# Reading a nanobody interface on a Clostridioides peptidoglycan recognition protein

The starting design was a 122-residue nanobody modelled against a peptidoglycan recognition protein family member from Clostridioides, possibly a single domain of it. It sat on a patch made mostly of loops and one helix. Every structure and effect described here was computed, and no binding measurements were used.

Target: MVDIIKMLTKKKCYPNKNNAKFIVIHETDNEDKGADAKRHAQALNNGNLEASVHYYVDDKVIYQTLDHKDGAWAVGKSYGTALVAGVTNYNSINIEICVNRDGNYTKARQNAIDLTRKLMKDLNISADKVIRHYDAKKNIVLVRCLIIQNYG

Starting nanobody: QVQLQESGGGLVQAGDSLRLSCTTSGSTSRIRSMGWFRQAPGEEREFGASIHRNGFLNYADSVKGRFTISRDNAKNTVYLQMNSLKAEDTAVYYCAARTRGGDLTAEEFEYWGQGTQVTVSS

Predicted complex (target, then binder):
Amino acid sequence: MVDIIKMLTKKKCYPNKNNAKFIVIHETDNEDKGADAKRHAQALNNGNLEASVHYYVDDKVIYQTLDHKDGAWAVGKSYGTALVAGVTNYNSINIEICVNRDGNYTKARQNAIDLTRKLMKDLNISADKVIRHYDAKKNIVLVRCLIIQNYG
Amino acid sequence: QVQLQESGGGLVQAGDSLRLSCTTSGSTSRIRSMGWFRQAPGEEREFGASIHRNGFLNYADSVKGRFTISRDNAKNTVYLQMNSLKAEDTAVYYCAARTRGGDLTAEEFEYWGQGTQVTVSS
Repeated sequence: MVDIIKMLTKKKCYPNKNNAKFIVIHETDNEDKGADAKRHAQALNNGNLEASVHYYVDDKVIYQTLDHKDGAWAVGKSYGTALVAGVTNYNSINIEICVNRDGNYTKARQNAIDLTRKLMKDLNISADKVIRHYDAKKNIVLVRCLIIQNYG
Repeated sequence: QVQLQESGGGLVQAGDSLRLSCTTSGSTSRIRSMGWFRQAPGEEREFGASIHRNGFLNYADSVKGRFTISRDNAKNTVYLQMNSLKAEDTAVYYCAARTRGGDLTAEEFEYWGQGTQVTVSS
């Protein structure tokens, strides 16, 4: 597994409000050249992003941006109305896969799978609590997800 | 359709600052990125700066550290703060928008303003 670099912030989070029971997988929605994990972590620390996550993952590296005990600005009422799995900003670890055009997406996705498996073990989270999150701003399809088997 | 209107251009001296504004109207919900391009006489449009809807910023090397792009979503306005201006910054500055991801080249931007002249005298 590639290195995990910490660049923690208290911006765009709910301090000490998280009890992690779910892992939610997102994509950055940013295909621009250079929009990798480091640049997203820097942008969050500068207050320049509209949302936050615990991890940004690209094809070369993983950046951790929030402590697990802090809730992210990643899911919840602002993203839709039909929450089947009970996932909130207060009970999830949120991982965002970078989709920058100069990166290797297949490798970035594998790095996110590897990170997810590590977090499942470390946090005692079962596979049925790993949720894929499409289109976080318009339509939220929170489905029971086999992310290891069918990501994409 | 998306309409873009630039303002704030003018004549300044080298070392001065200037702030450009770009107001958007129309069908703005699908805009993924807003940016500033510039065109000197006899040159092609050159990328200056952009802001993605998720807040991610990009700058051309020639303006990095001197120019700052920002936005006010409540006003549907994107700004370009230009500090430490040089004679080579003289150009028509265009606001641009796109509804898809891509390279930071003029060909990848779908909507354009009319342009505002910035002239930096030495």

Numbering runs sequentially along each chain rather than following an antibody scheme. The binder's CDR2 lay across the site, with Phe56 against target Ala35, Arg39 and His40. Binder Arg32 and Arg53 formed salt bridges with target Asp29, Arg71 with target Glu50, Arg98 with target Asp32, and Asp103 with target Arg101.

Each candidate was built on the best design so far, called the baseline, and compared with it. Below, mutated residues are always the binder's, and their contact partners are the target's.

## Position 56 and the target helix

The first candidate changed Phe56 to Ser, removing the ring beside Arg39 and His40, and Gly102 to Glu, where CDR3 grazed Glu31, Asp32, Lys33 and Arg101. It ranked far lower and had no reliable pose. Lost packing or an added acid near acidic residues could explain this.

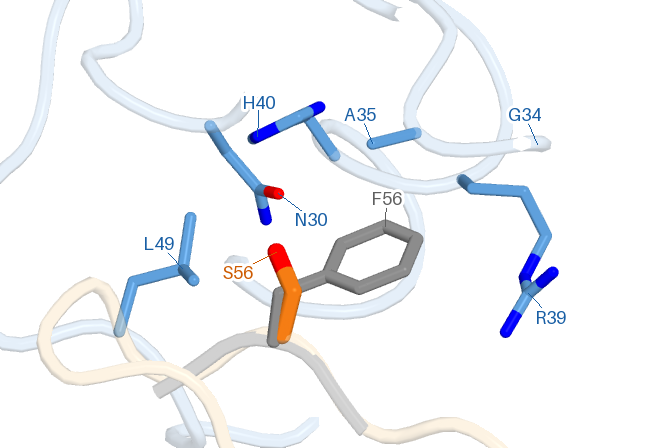
Phe56 to Ser, overlaid on the baseline pose near target Ala35, Arg39 and His40, with the old side chain gray, the new one orange and target residues blue. Throughout, dashed lines are the polar contacts of just the one model drawn; the text goes by what most predictions agree on, which may be fewer bonds.

Next, Phe56 to Trp enlarged that ring, alongside Leu104 to Met at a position without steady contact. The calculation disfavored the pair and could not place it confidently. Tryptophan may have been too bulky.

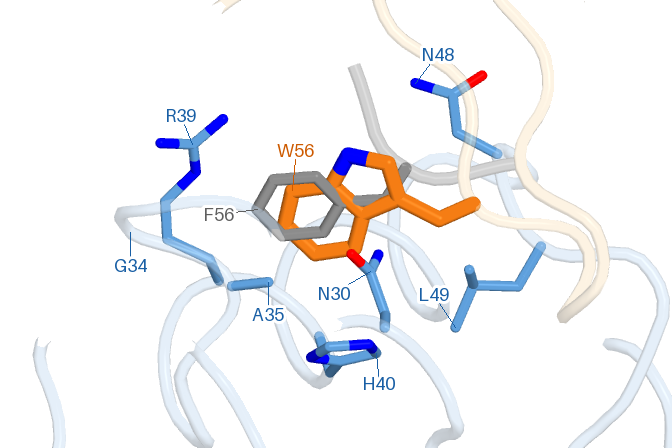
Phe56 to Trp near target Arg39, His40 and Leu49.

Phe56 to Tyr added a hydroxyl to the same ring, while Ser33 to Glu replaced a residue that brushed Asp32. This candidate ranked lower, its placement uncertain. Glutamate beside an aspartate was a plausible liability.

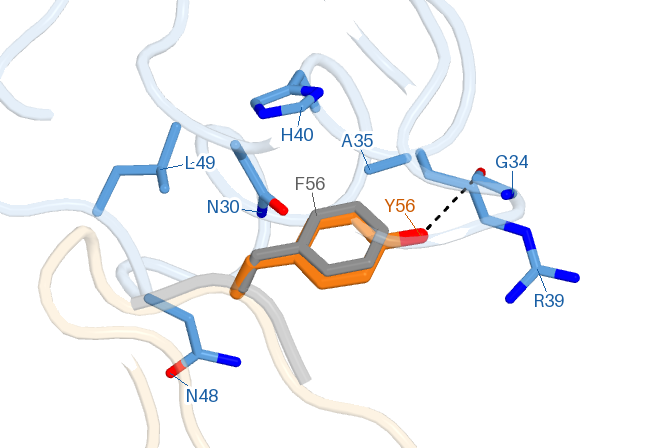
Phe56 to Tyr near target Ala35, Arg39 and His40.

## Polar contacts from CDR2 and CDR3

Asn54 hydrogen-bonded to His40 and the backbones of Thr28 and Glu50, and Asp103 paired with Arg101. Mutating Asn54 to Arg and Asp103 to Ser gave a lower-ranking candidate. No dependable pose emerged, perhaps because both sets of polar contacts were disturbed.

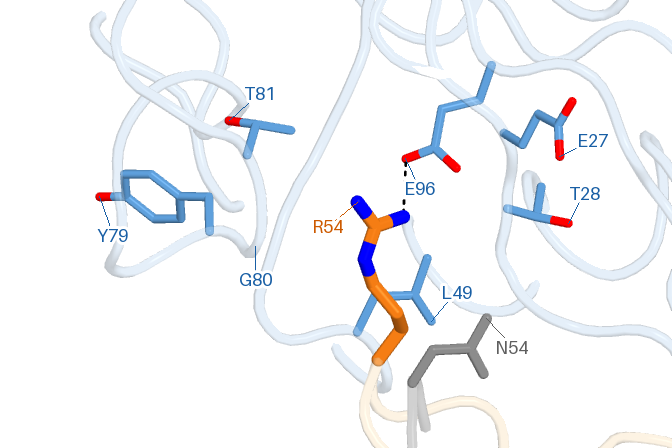
Asn54 to Arg near target Glu27, Thr28 and Glu96.

Arg98 to Tyr removed the charge facing Asp32, and Gly102 to Asp added an acid where glycine had skimmed the same loop. The candidate was strongly disfavored, with no trustworthy pose. Both mutations made CDR3 more negative, which probably suited that acidic loop poorly.

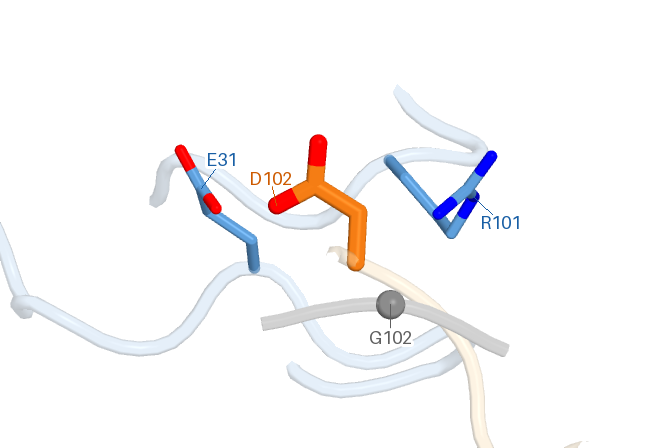
Gly102 to Asp, overlaid on the baseline pose near target Glu31 and Arg101.

Asn54 to Arg returned with Leu57 to Ile, Asn58 to Asp and Gly102 to Tyr. Besides Asn54's hydrogen bonds, this involved Leu57's backbone bond to Arg39 and the glancing contacts of Asn58 (Asp32, Arg39) and Gly102. It ranked far lower. Without a settled pose, no single mutation could be blamed.

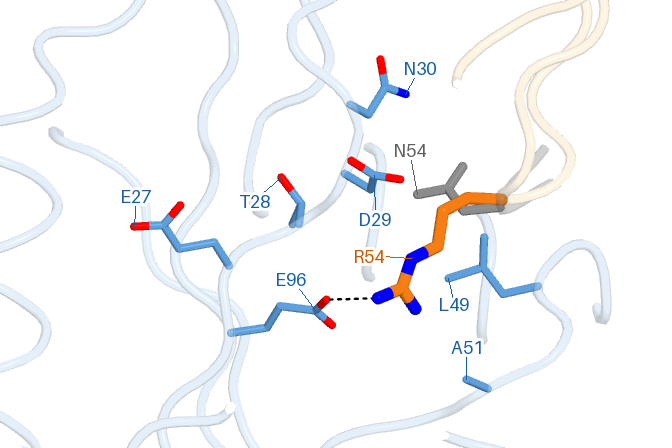
Asn54 to Arg near target Thr28, Asp29 and Asn30.

## CDR1 and the middle of CDR2

Arg30 lightly touched Lys138, and Arg32 bonded to Asp29. One candidate combined Arg30 to Leu and Arg32 to Ala with Phe56 to Ile at the helix and Gly102 to Glu at the acidic loop. The calculation strongly disfavored it and left its position unresolved. Losing Arg32's salt bridge was one of several possible causes.

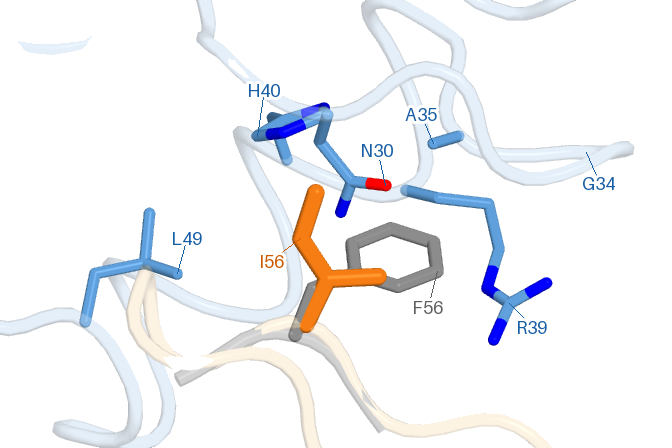
Phe56 to Ile, overlaid on the baseline pose near target Ala35, Arg39 and His40.

Ser33 to Lys offered a positive charge near Asp32, while Phe56 to Thr shrank the side chain against the helix. This ranked far lower, again without a credible pose. Threonine may have been too small and polar to replace the ring.

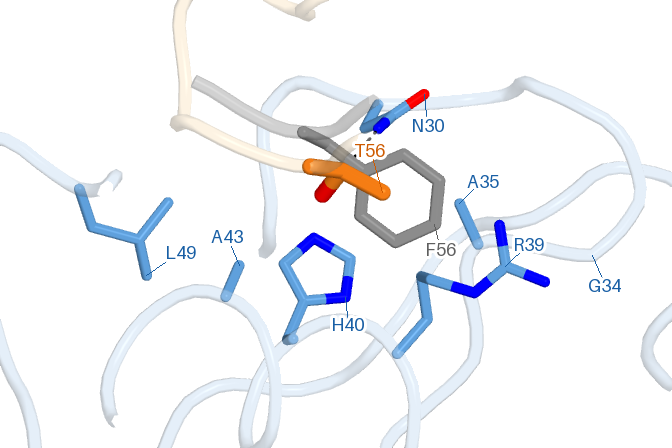
Phe56 to Thr near target Arg39, His40 and Ala43.

Phe56 to Leu made the helix contact aliphatic, and Asn58 to Asp charged a residue that had only grazed Asp32 and Arg39. The pair ranked far higher and became the baseline. The pose shifted: Leu56 packed against Arg39, His40, Ala43 and Leu49, and Asp58 formed a salt bridge with Arg39. Binder Arg32 gained a bridge to Glu31, while Asp103 lost its bridge to Arg101. A better hydrophobic fit, the new charge pair, or both may have helped.

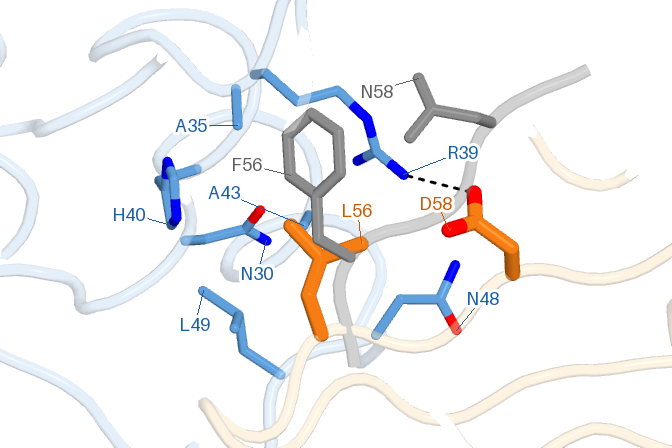
Phe56 to Leu and Asn58 to Asp near target Arg39, His40, Ala43 and Leu49.

## CDR2 along the target's Asn48 to Glu50 loop

In this baseline, Ile51 rested on Glu50, Gly55 bonded to Glu50's backbone, Leu56 met the helix, and Gly102's backbone bonded to Asp32. Ile51 to Val, Gly55 to Glu, Leu56 to Gln and Gly102 to Glu were strongly disfavored together. The pose was indeterminate, possibly because acids had replaced glycines lying close to target acids.

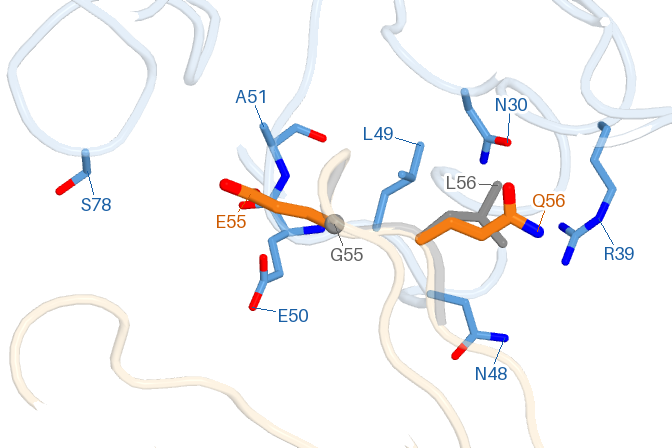
Leu56 to Gln and Gly55 to Glu, overlaid on the baseline pose near target Arg39, Leu49 and Glu50.

His52 to Thr shortened a residue lying against Asn30, and Leu56 to Glu put a charge beside Arg39 and Leu49. The candidate ranked far lower and could not be placed reliably. Burying a carboxylate may have cost more than Arg39 could repay.

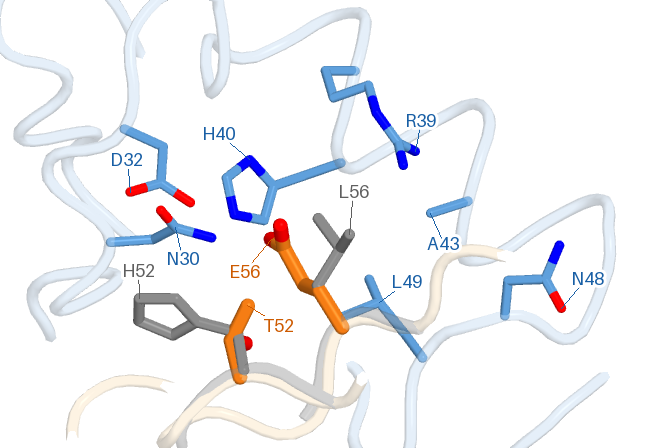
Leu56 to Glu and His52 to Thr, overlaid on the baseline pose near target Asn30, Arg39 and Leu49.

Leu57 and Tyr59 both packed against Asn48, with Leu57 also bonding backbone to backbone. Leu57 to Met with Tyr59 to Phe was favored by the calculation, and both were carried forward. The Asn48 contacts persisted, and Met57 also reached Glu50. Its flexible side chain may have followed the loop better, though Phe59 could have contributed.

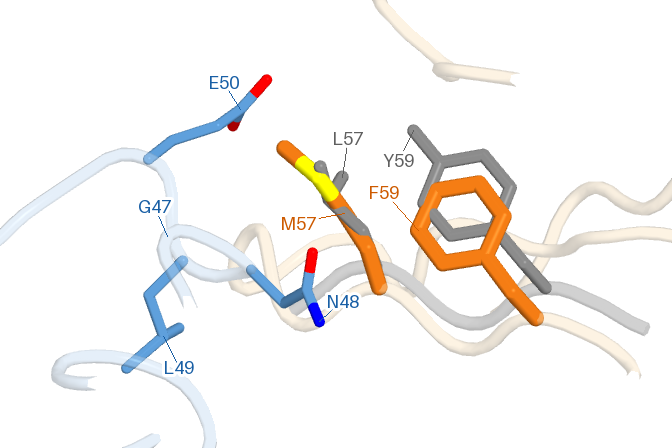
Leu57 to Met and Tyr59 to Phe near target Asn48 and Glu50.

## Between target Arg39 and the Asp29 loop

Leu56 to Phe and Asp58 to Asn restored the original residues where leucine touched Arg39, His40 and Leu49 and aspartate paired with Arg39. The reversal ranked far lower. Phe56 regained Ala35 but lost Leu49, and Asn58 made only a hydrogen bond to Arg39. This supported the value of the earlier pair without separating its members.

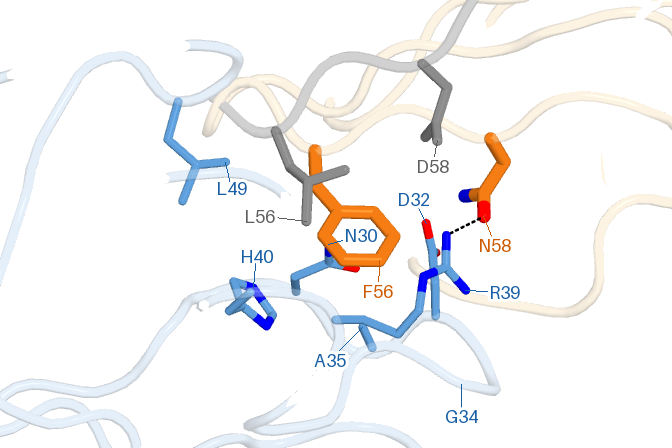
Leu56 to Phe and Asp58 to Asn near target Ala35, Arg39 and Leu49.

Another candidate combined Asn54 to Leu, Leu56 to Phe, Met57 to Ile and Gly102 to Tyr. The old residues had respectively bonded to Thr28, Asn30 and His40, packed on the helix, held Asn48, and bonded to Asp32. It was strongly disfavored. Phe56 packed broadly and Tyr102 met Glu31, Lys33 and Arg101, but Leu54 merely rested on Asp29 and Asn30, and Ile57 left Asn48 for Arg39. The added packing apparently did not make up for lost hydrogen bonds.

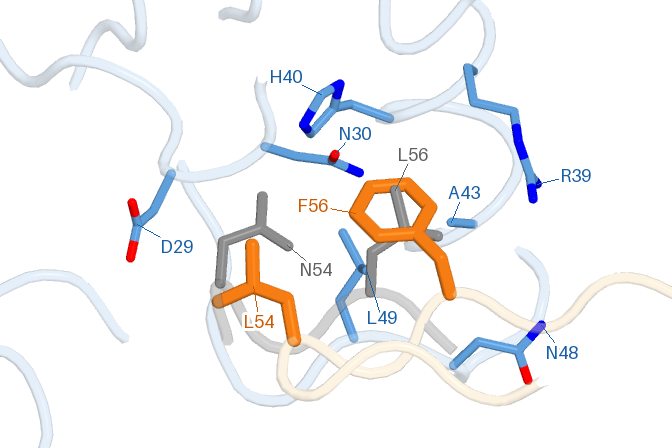
Leu56 to Phe and Asn54 to Leu near target Asp29, Asn30 and His40.

Ile51 to Leu altered the packing on Glu50, while Arg53 to His, Asp58 to Gln and Arg98 to Lys altered salt bridges with Asp29, Arg39 and Asp32. The result ranked far lower. Lys98 kept its bridge, but Leu51 lost steady contact, His53 only hydrogen-bonded to Asp29, and Gln58 turned to Lys33's backbone. CDR2 seemed to have loosened at several points.

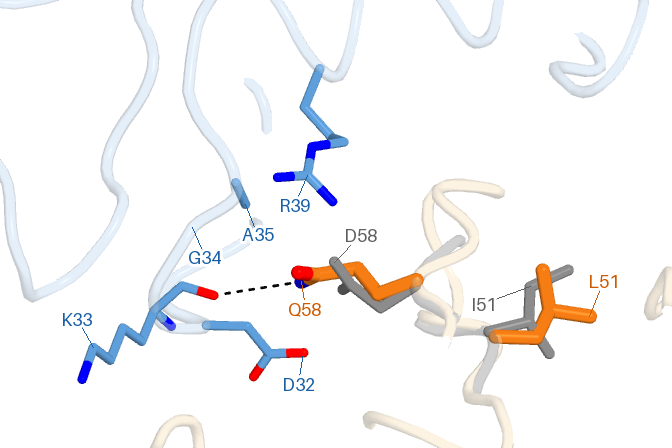
Asp58 to Gln and Ile51 to Leu, with the old binder overlaid on the new pose near target Lys33 and Arg39.

His52 to Phe removed a hydrogen-bonding partner for Asn30, and Arg53 to Gln removed a charge facing Asp29. The calculation strongly disfavored them. Phe52 packed against Asn30 and Asp32, while Gln53 hardly reached Asp29. The lost salt bridge was a likely contributor.

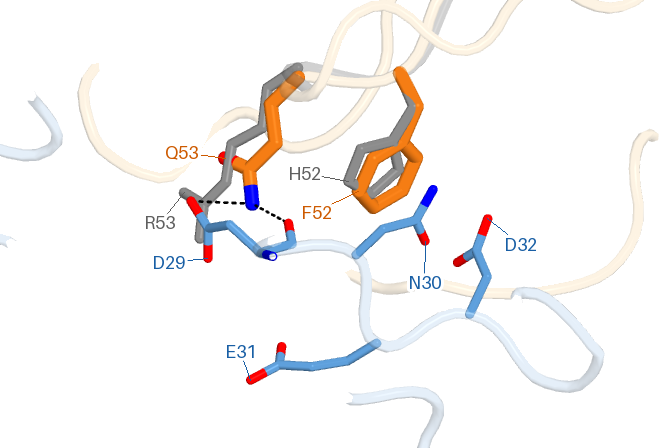
His52 to Phe and Arg53 to Gln near target Asp29, Asn30 and Asp32.

His52 to Phe, at Asn30, was also combined with Asp58 to Asn, at Arg39, and with Met34 to Arg and Leu104 to Phe, where neither old residue had steady contact. This candidate ranked higher and became the baseline. In a shifted pose, Phe52 packed on Asp29 and Asn30, Asn58 hydrogen-bonded to Asp32, and Phe104 lay against Asp32 and Lys33. Arg34 had no stable partner, while binder Arg32 switched from Glu31 to Asp135. Aromatic packing on the loop may have offset the lost bridge to Arg39, but no mutation was tested alone.

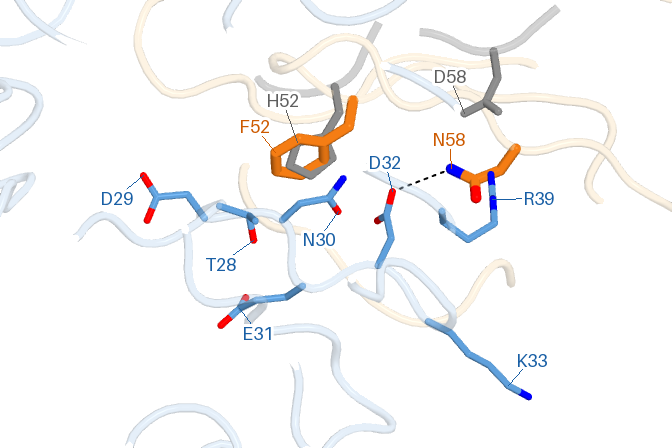
His52 to Phe and Asp58 to Asn near target Asp29, Asn30, Asp32 and Arg39.

## The whole interface

That last candidate was the best overall, ranking far higher than the start with a confidently predicted interface. It carried Arg34, Phe52, Leu56, Met57, Phe59 and Phe104, with position 58 back to Asn.

Final nanobody: QVQLQESGGGLVQAGDSLRLSCTTSGSTSRIRSRGWFRQAPGEEREFGASIFRNGLMNFADSVKGRFTISRDNAKNTVYLQMNSLKAEDTAVYYCAARTRGGDFTAEEFEYWGQGTQVTVSS

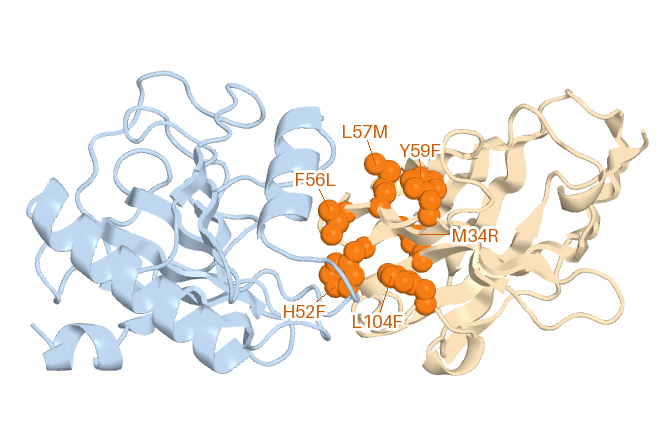
The final complex, with the target pale blue, the binder pale orange and side chains that differ from the start as orange spheres.

The predictions favored a CDR2 with leucine at 56 against target Arg39, His40 and Leu49, asparagine at 54 bonding to target Asn30 and His40, and methionine at 57 beside target Asn48. Phenylalanines at 52 and 104 covered the target's Asp29 to Lys33 loop in the best design. Position 58 could be Asp or Asn, depending on the pose.

Around that core, they favored complementary charges: binder Arg32, Arg71, Arg98 and Arg100 facing target Asp135, Glu50, Asp32 and Glu31, and binder Asp103 and Glu108 facing target Arg101.

Because mutations always came in groups, the cautions are inferences. The predictions argued against replacing Arg53, Asn54 or Gly102, adding acids beside the target's acidic loops, and putting polar, β-branched or aromatic side chains in place of Leu56.